User: My target is the molybdopterin synthase catalytic subunit from Planctomycetota, and my binder is a nanobody.

Target: MTTSAQQNNDCFIETALHEGPVSISPLGWPADCGAECIFLGRTRLESHPKRGLLQRIIYHTYHEMAETKLNEIAIAASQKFPIRAIRIIHAHGPVPPSHASVLIQTATPHRSESFAATKFVIDTLKHAVPIWKQEIWADNSSTWVKGCIAHDLDEHGQSQDPNHDPDQHRHHTPPLDLPYNP

Starting nanobody: QVQLQESGGGLVQAGGSLRLSCATSTHLSDDYVVAWFRQAPGKEREFVAVLLLAIDSADYANSVKNRFTISRDNAKNTVYLQMNSLKPEDTAVYYCAAMTLEKPKFSRKSFDNWGQGTQVTVSS

Modelled complex:
């Protein structure tokens, strides 16, 4: 139901919704490409002063519309950039901290095109795909957040509770070298 | 089992406005999703708008974005579809549907409660 082989510009296009965290897999590599850009959107580790640590985000998707929008974004990117292969995979269901909810891979002849194409895709994704995020906290409470990346608009220096978060320009606890142990 | 009843359809000139209502038989808890679909003659039923009641988060089909607004009034157990700048291609039977949000991946088939529909006709 999710496979969409596209005829545009001799470009391989794969878009999908995936249950649970997404991960990188190799593209069938087009011989005329010298660059691949890979983007992973990962869930940040967060703590809430009253609810505890973020345990997971559950991504709720309206299936038909999300599939259509992912495919439309891939087609638009292939028309705008010299992409030879593009993959866009978004998670549905639970994604724990440090795991990825979105994968974008682009293959282009030269590196500047891969960077530009990948940026176009992620910027378009954050406004176009109808996904609701349900944050599940350690106390088993949940909070809802609009859109798959709507948090980026609310992350302009703001926390979930500005009165409780003394580090308002950061949303994470600081232990950057702590390995995530699933 | 929740029952739904649409109202507010009718004939309107292009460029005009209508507000559809979807009355629910009981108060819907915040874990509900309510949606509007429409079906033109000879076509499949298509998505129009959806509302997650927990946060009043709405999404729309591209064809109606910026013209239609889904909203609710909890005191009246009613979900609305405000339709502005109507076009002849908006002519259809409009259906209200509801579901509880149980699975993270859902579709039109996930909606297990449907109204009977209300006709909207937009004349040129």
């Amino acid at each position: 139901m999710t496979t969409s082989a596209q005829q545009n510009n001799d470009c391989f296009i794969e878009t999908a919704l995936h249950e649970g965290p997404v991960s990188i897999s190799p593209l069938g590599w087009p011989a005329d490409c010298g660059a691949e850009c890979i983007f992973l959107g990962r869930t940040r580790l967060e703590s809430h002063p009253k609810r505890g640590l973020l345990q997971r985000i559950i991504y709720h998707t309206y299936h038909e519309m999300a599939e259509t929008k992912l495919n439309e974004i891939a087609i638009a990117a292939s028309q705008k950039f010299p992409i030879r292969a593009i993959r866009i995979i978004h998670a549905h269901g639970p994604v724990p901290p440090s795991h990825a909810s979105v994968l974008i891979q682009t293959a282009t002849p030269h590196r500047s095109e891969s960077f530009a194409a990948t940026k176009f895709v992620i910027d378009t994704l954050k406004h176009a795909v109808p996904i609701w995020k349900q944050e599940i906290w350690a106390d088993n409470s949940s909070t809802w957040v609009k859109g798959c990346i709507a948090h980026d608009l609310d992350e302009h220096g703001q926390s979930q509770d500005p009165n409780h978060d003394p580090d308002q320009h950061r949303h994470h606890t600081p232990p950057l070298d702590l390995p995530y142990n699933p | 089992q929740v029952q739904l009843q649409e109202s507010g359809g009718g004939l309107v000139q292009a460029g005009g406005s209508l507000r559809l209502s979807c009355a629910t038989s009981t108060h819907l808890s915040d874990d509900y999703v309510v949606a509007w679909f429409r079906q033109a003659p000879g076509k499949e039923r298509e998505f129009v708008a959806v509302l997650l009641l927990a946060i009043d988060s709405a999404d729309y089909a591209n064809s109606v974005k910026n013209r239609f607004t889904i909203s609710r009034d909890n005191a009246k157990n009613t979900v609305y579809l405000q339709m502005n700048s109507l076009k002849p291609e908006d002519t259809a039977v409009y259906y209200c549907a509801a579901m509880t949000l149980e699975k993270p991946k859902f579709s039109r088939k996930s909606f297990d409660n449907w109204g009977q529909g209300t006709q909207v006709t937009v004349s040129s």

What is the site like?

Expert: It includes the target's stretch from His60 to Met65, along with His92, Pro130, Trp132 and Trp144. Numbering is sequential along each chain, not by an antibody scheme. All structures and outcomes here are predictions, with no measurements behind them.

User: Taking the start as the reference, is Leu101 to His with Ser107 to Leu worth synthesizing for tighter binding?

Expert: No, it is predicted to bind far worse. In CDR3, Leu101 rests against the target's His60, Trp132 and Trp144, while Ser107 only grazes the site. The variant has no reliable pose; polar histidine may suit that aromatic patch poorly.

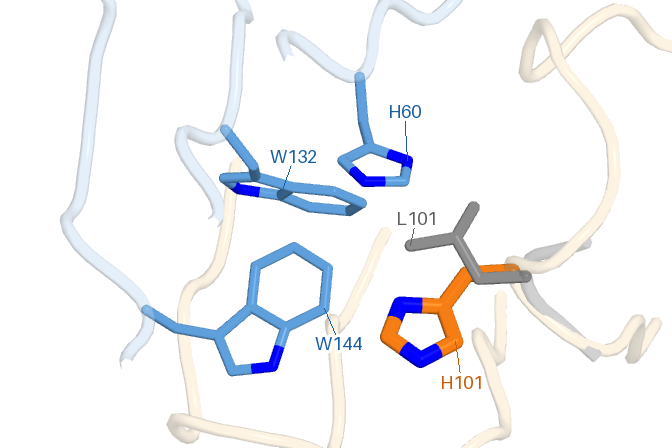
Leu101 to His on the earlier pose, with the old side chain gray, the new orange, and target His60, Trp132 and Trp144 blue. The close-ups each come from a single predicted structure, whose polar contacts are dashed; a bond that most other predictions lack is treated as absent in the text.

User: If we introduce Leu52 to Ala and Asp59 to Asn, should the binder improve?

Expert: Yes, improvement is expected, and this becomes the reference. In CDR2, Ala52 gives up target Trp144 but keeps Trp132, where binder Ile55 now packs in place of Ser57. Asn59 retains target Met65 and Pro130, nonpolar neighbors that may prefer a neutral amide to a charge.

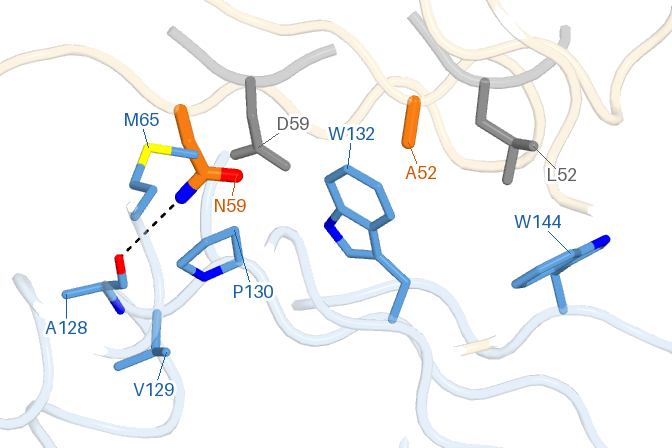
Leu52 to Ala and Asp59 to Asn, with target Met65, Pro130, Trp132 and Trp144.

User: Weaker or stronger: Asn59 to Asp with Arg108 to Leu?

Expert: Weaker, by prediction. Either residue at binder position 108 only brushes target Tyr62 and Glu64. Asp59 keeps its packing partners, so the cost may lie in returning a charge beside target Met65 and Pro130.

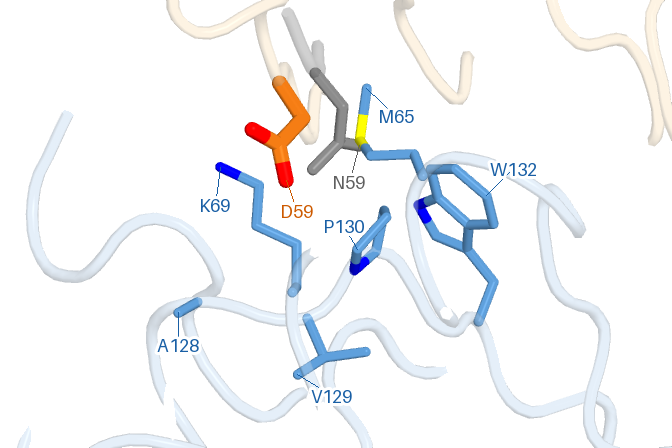
Asn59 to Asp, with target Met65, Ala128 and Pro130.

User: Is Ala54 to Ser with Phe106 to Ser worth making?

Expert: No, predicted binding is far worse, with no dependable pose. The reference's Ala54 touches target Trp144, and its Phe106 lies against target His60, Thr61, Tyr62 and Trp132. Small, polar serine probably cannot replace that ring.

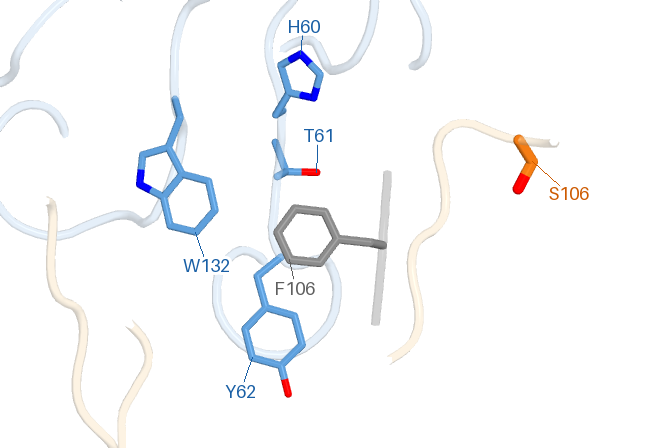
Phe106 to Ser on the earlier pose, with target Tyr62 and Trp132.

User: Should we expect improvement from Ser57 to Leu and Phe106 to Gln?

Expert: No, expect a decline. Leu57 loses serine's hydrogen bond to target Trp132, and Gln106 holds no lasting contact, losing even the backbone bonds to target Thr61 and His63. The nanobody shifts, and its new salt bridge from Arg108 to target Glu67 apparently cannot compensate.

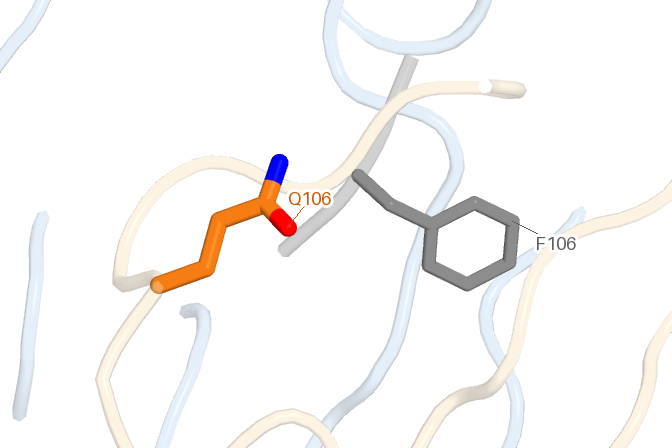
Phe106 to Gln, with the old binder laid onto the new pose.

User: Weaker or stronger with Leu101 to Ala and Phe106 to Tyr?

Expert: Much weaker in the prediction, which finds no convincing placement. Alanine may fall short of target His60 and Trp144, which leucine reaches, and tyrosine's hydroxyl may fit badly near target Tyr62 and Trp132.

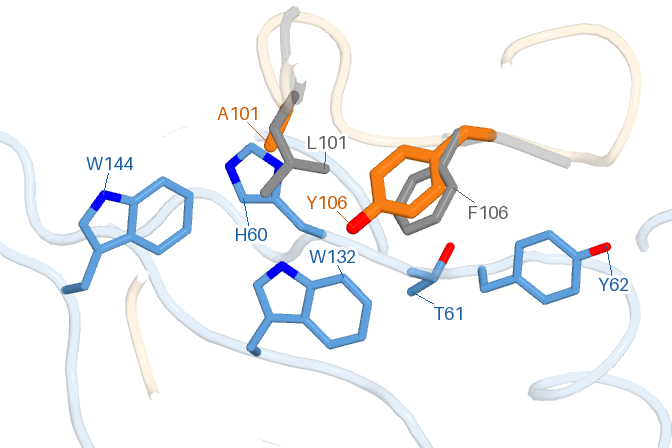
Leu101 to Ala and Phe106 to Tyr, with target His60, Tyr62, Trp132 and Trp144.

User: Is Lys105 to Arg with Arg108 to Ser worth synthesizing?

Expert: Likely yes: predicted binding improves, making this the reference. Arg105 keeps lysine's contacts with target His63 and His92. Ser108 hydrogen-bonds to target Glu64 through both backbone and side chain, where arginine hardly made contact, which may explain the gain. Binder Lys65 also no longer sits near the like-charged target Lys69.

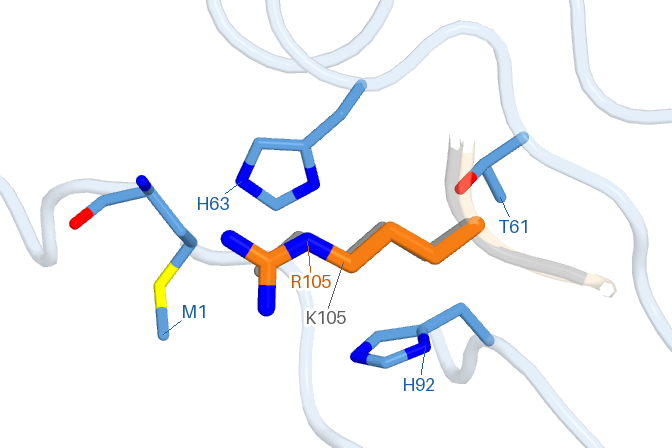
Lys105 to Arg, with target His63 and His92.

User: Would Asn59 to Asp, Pro104 to Ala, Arg105 to Lys and Ser108 to Arg improve it?

Expert: No, expect a large decline. Ala104 keeps the backbone bond to target Thr61 but loses proline's packing on target Ile58, His60 and Gly93. The three reversions drop hydrogen bonds to target Ala128, His63 and Glu64, so the cost may be shared.

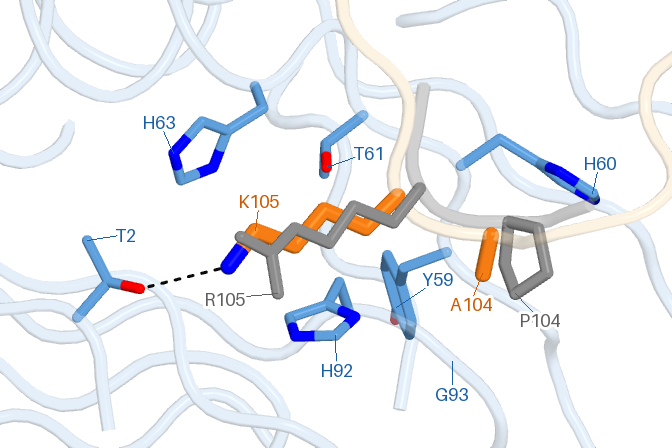
Pro104 to Ala and Arg105 to Lys, with target His60, Thr61, His63 and His92.

User: Weaker or stronger: Arg105 to Lys with Phe111 to Thr?

Expert: Predicted to be far weaker, without a trustworthy pose. Binder Phe111 leans on target Tyr62 in the reference. Since earlier designs dock with Lys105, losing that aromatic contact is the likelier cause.

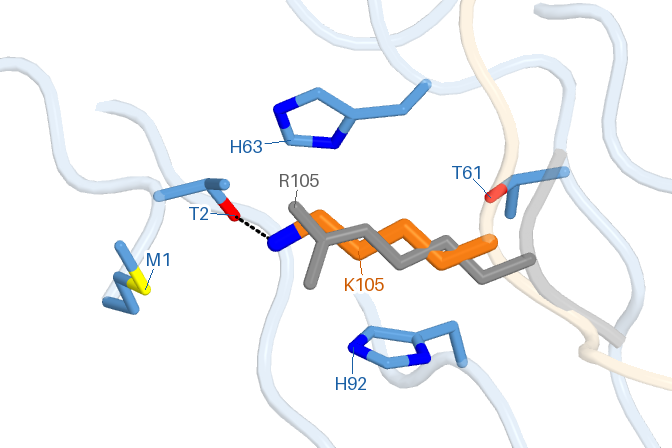
Arg105 to Lys, with target Thr2, His63 and His92.

User: Does Val50 to Leu with Leu101 to Ile merit synthesis?

Expert: No, it is expected to bind worse. Leu50 adds target Tyr62, but binder Ile101 and Val33 lose target Trp132, and hydrogen bonds to target Ala128 and Lys69 disappear. Both mutations stay hydrophobic, which suggests that shape matters too.

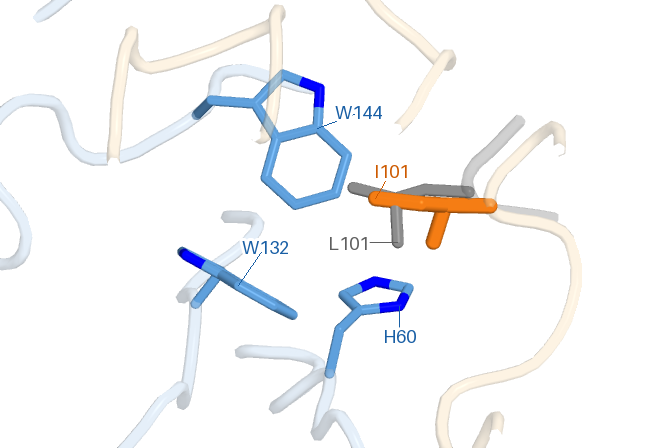
Leu101 to Ile, with target His60, Trp132 and Trp144.

User: If we introduce Leu101 to Tyr and Arg105 to Ser, should binding improve?

Expert: No, expect a decline. Tyr101 keeps leucine's partners, while the short Ser105 still hydrogen-bonds to target His63 but no longer packs against it. The bonds to target Ala128 and Lys69 vanish here too, which may contribute.

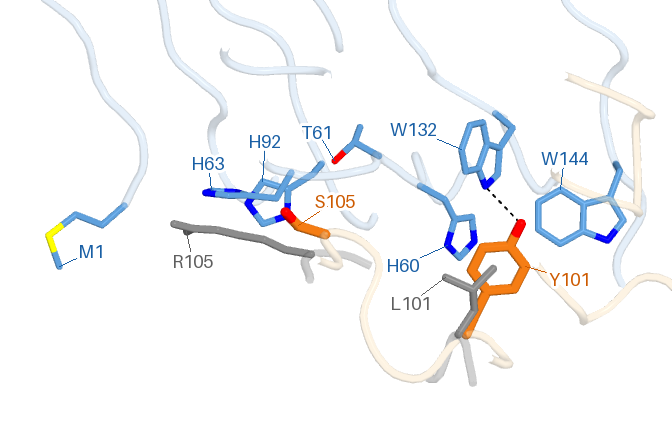
Leu101 to Tyr and Arg105 to Ser, with target His60, His63, His92 and Trp132.

User: Weaker or stronger with Leu101 to Ile and Phe111 to Pro?

Expert: Far weaker as modelled, with no settled pose. Another Ile101 variant still docks, so suspicion falls on proline, which removes the ring touching target Tyr62 and may distort CDR3.

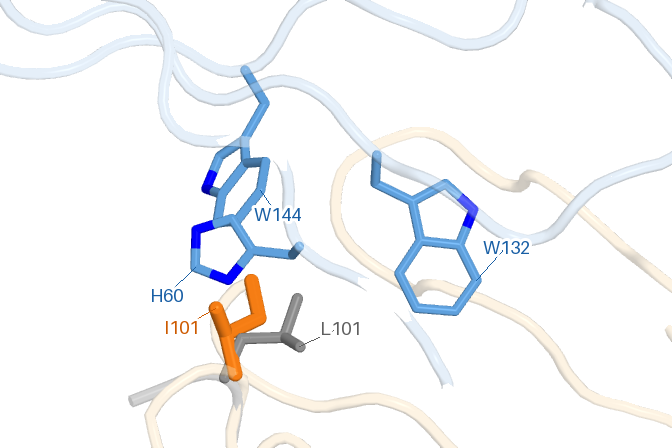
Leu101 to Ile on the earlier pose, with target His60, Trp132 and Trp144.

User: Is a variant with Ala52 to Phe, Ala54 to Trp, Ile55 to Thr and Arg105 to Trp worth making?

Expert: No, predicted binding is far worse, and its placement is uncertain. The reference's two alanines and Ile55 fit against target Trp132 and Trp144. Large rings may crowd that surface, while threonine offers it less hydrophobic area.

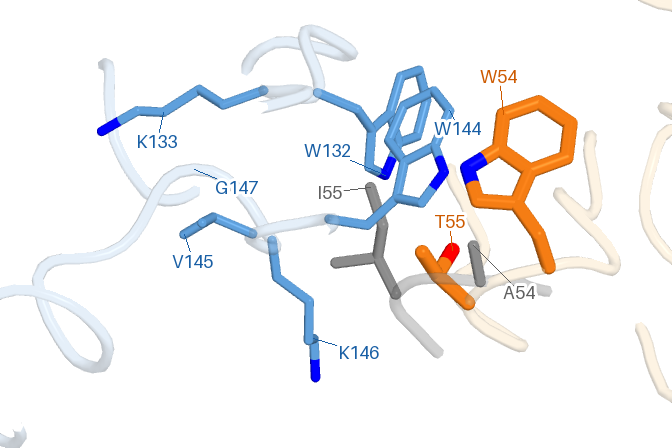
Ile55 to Thr and Ala54 to Trp, with target Trp132, Trp144 and Lys146.

User: Should we expect a gain from Asp31 to Tyr, Ser57 to Asn, Thr100 to Val and Ser110 to Asp?

Expert: Yes, improvement is expected, and this becomes the reference. Asn57 packs against target Trp132 and hydrogen-bonds to it, where serine only skimmed it. The other mutated residues make no persistent contact but may act indirectly. Binder Tyr32 now engages target His60 and Trp144, while binder Leu101 leaves both tryptophans.

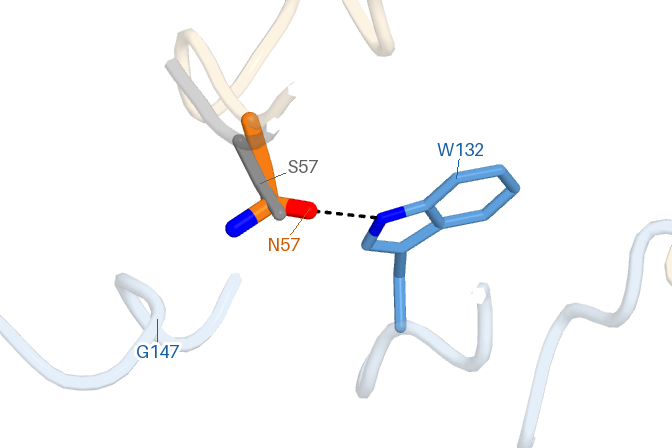
Ser57 to Asn, with target Trp132 and Gly147.

User: Weaker or stronger: Pro104 to Leu with Phe106 to Leu?

Expert: Much weaker by prediction, with no credible pose. Both original residues bond backbone to backbone with target Thr61 and pack around it. Leucine probably supplies neither proline's rigidity nor phenylalanine's flat face.

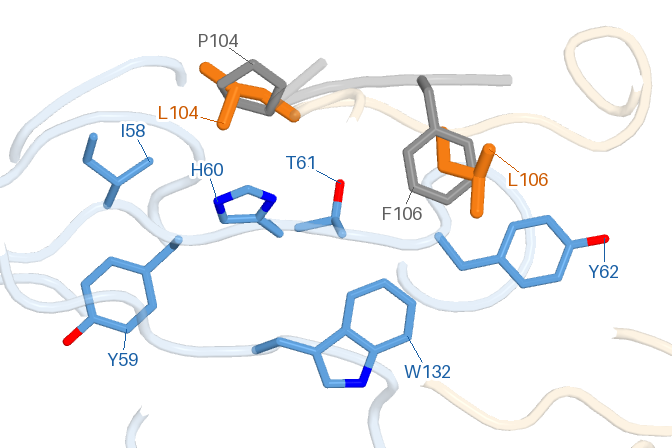
Pro104 to Leu and Phe106 to Leu, with target Ile58, His60, Thr61 and Tyr62.

User: Is Asn57 to Asp with Arg105 to Lys worth synthesizing?

Expert: No, it is predicted to bind worse. Asp57 keeps target Trp132 and adds Lys146, but Lys105 lacks arginine's hydrogen bond to target Thr2. Binder Asn59 and Glu102 also lose their bonds to target Ala128 and Gln134, so a thinner polar network may be responsible.

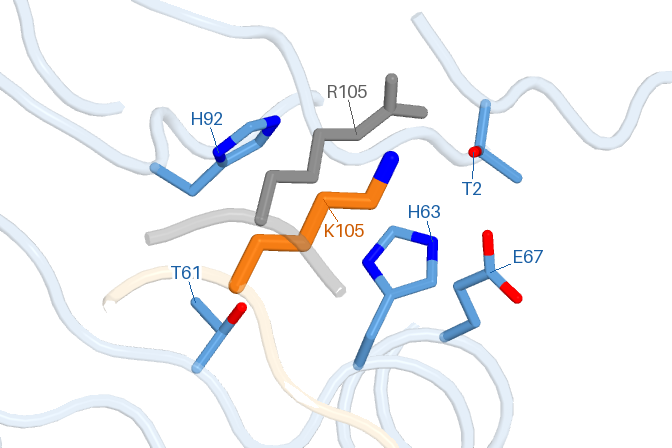
Arg105 to Lys, with target Thr2, His63 and His92.

User: If we introduce Tyr32 to Ala and Asn57 to Ala, should it improve?

Expert: No, expect a steep decline. Ala32 loses tyrosine's hold on target His60 and Trp144, and the pose moves. Ala57 still touches target Trp132, but its methyl group cannot hydrogen-bond.

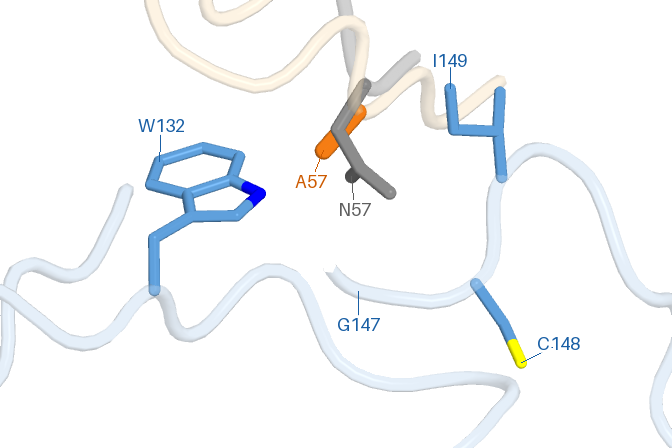
Asn57 to Ala, with target Trp132 and Gly147.

User: Weaker or stronger with Ala52 to Val and Arg105 to Ser?

Expert: Far weaker as computed, with no clear pose. Branched valine may crowd target Trp132, and serine may not cover arginine's contacts with target Thr2, His63 and His92.

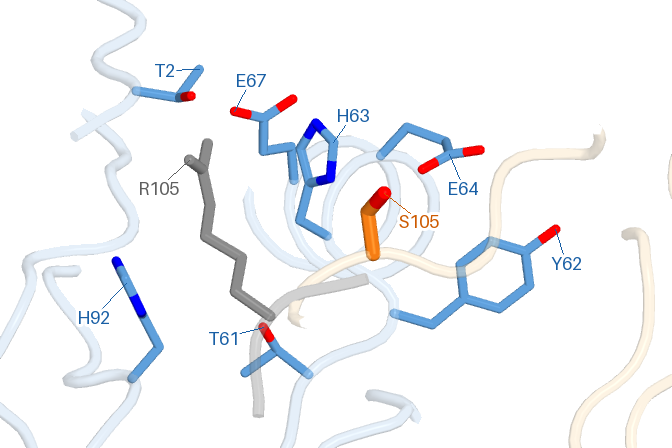
Arg105 to Ser on the earlier pose, with target Thr2, His63 and His92.

User: Which design comes out best?

Expert: The current reference, predicted to bind far better than the start, with a confidently modelled interface. It carries Asp31 to Tyr, Leu52 to Ala, Ser57 to Asn, Asp59 to Asn, Thr100 to Val, Lys105 to Arg, Arg108 to Ser and Ser110 to Asp.

Its sequence: QVQLQESGGGLVQAGGSLRLSCATSTHLSDYYVVAWFRQAPGKEREFVAVLALAIDNANYANSVKNRFTISRDNAKNTVYLQMNSLKPEDTAVYYCAAMVLEKPRFSSKDFDNWGQGTQVTVSS

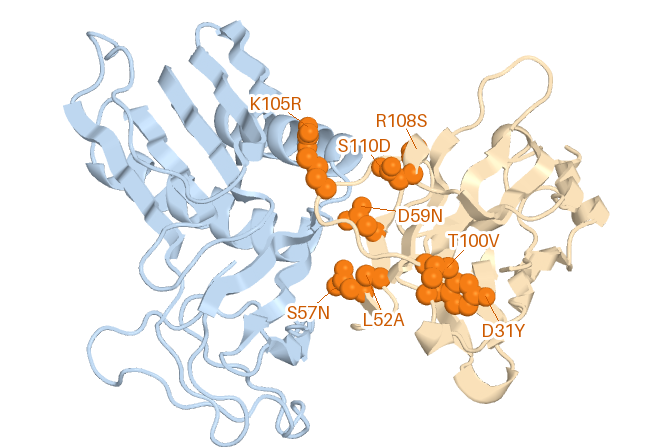
The final complex, with the target pale blue, the binder pale orange and the mutated side chains as orange spheres.

User: What does this target want from a binder?

Expert: The predictions favor a CDR3 whose backbone pairs with target Thr61 and His63, with rigid Pro104 and aromatic Phe106 packed alongside. They also favor long Arg105 against target His63 and His92, and small, polar Ser108 at target Glu64.

Around target Trp132 and Trp144, they favor the binder's small Ala52 and Ala54, hydrophobic Ile55 and aromatic Tyr32. Neutral amides at binder positions 57 and 59 supply hydrogen bonds to target Trp132 and Ala128.

They disfavor bulk at binder positions 52 and 54, acids at 57 and 59, and replacing Leu101, Pro104, Phe106 or Phe111. Every variant combines mutations, so each preference at a single position remains an inference.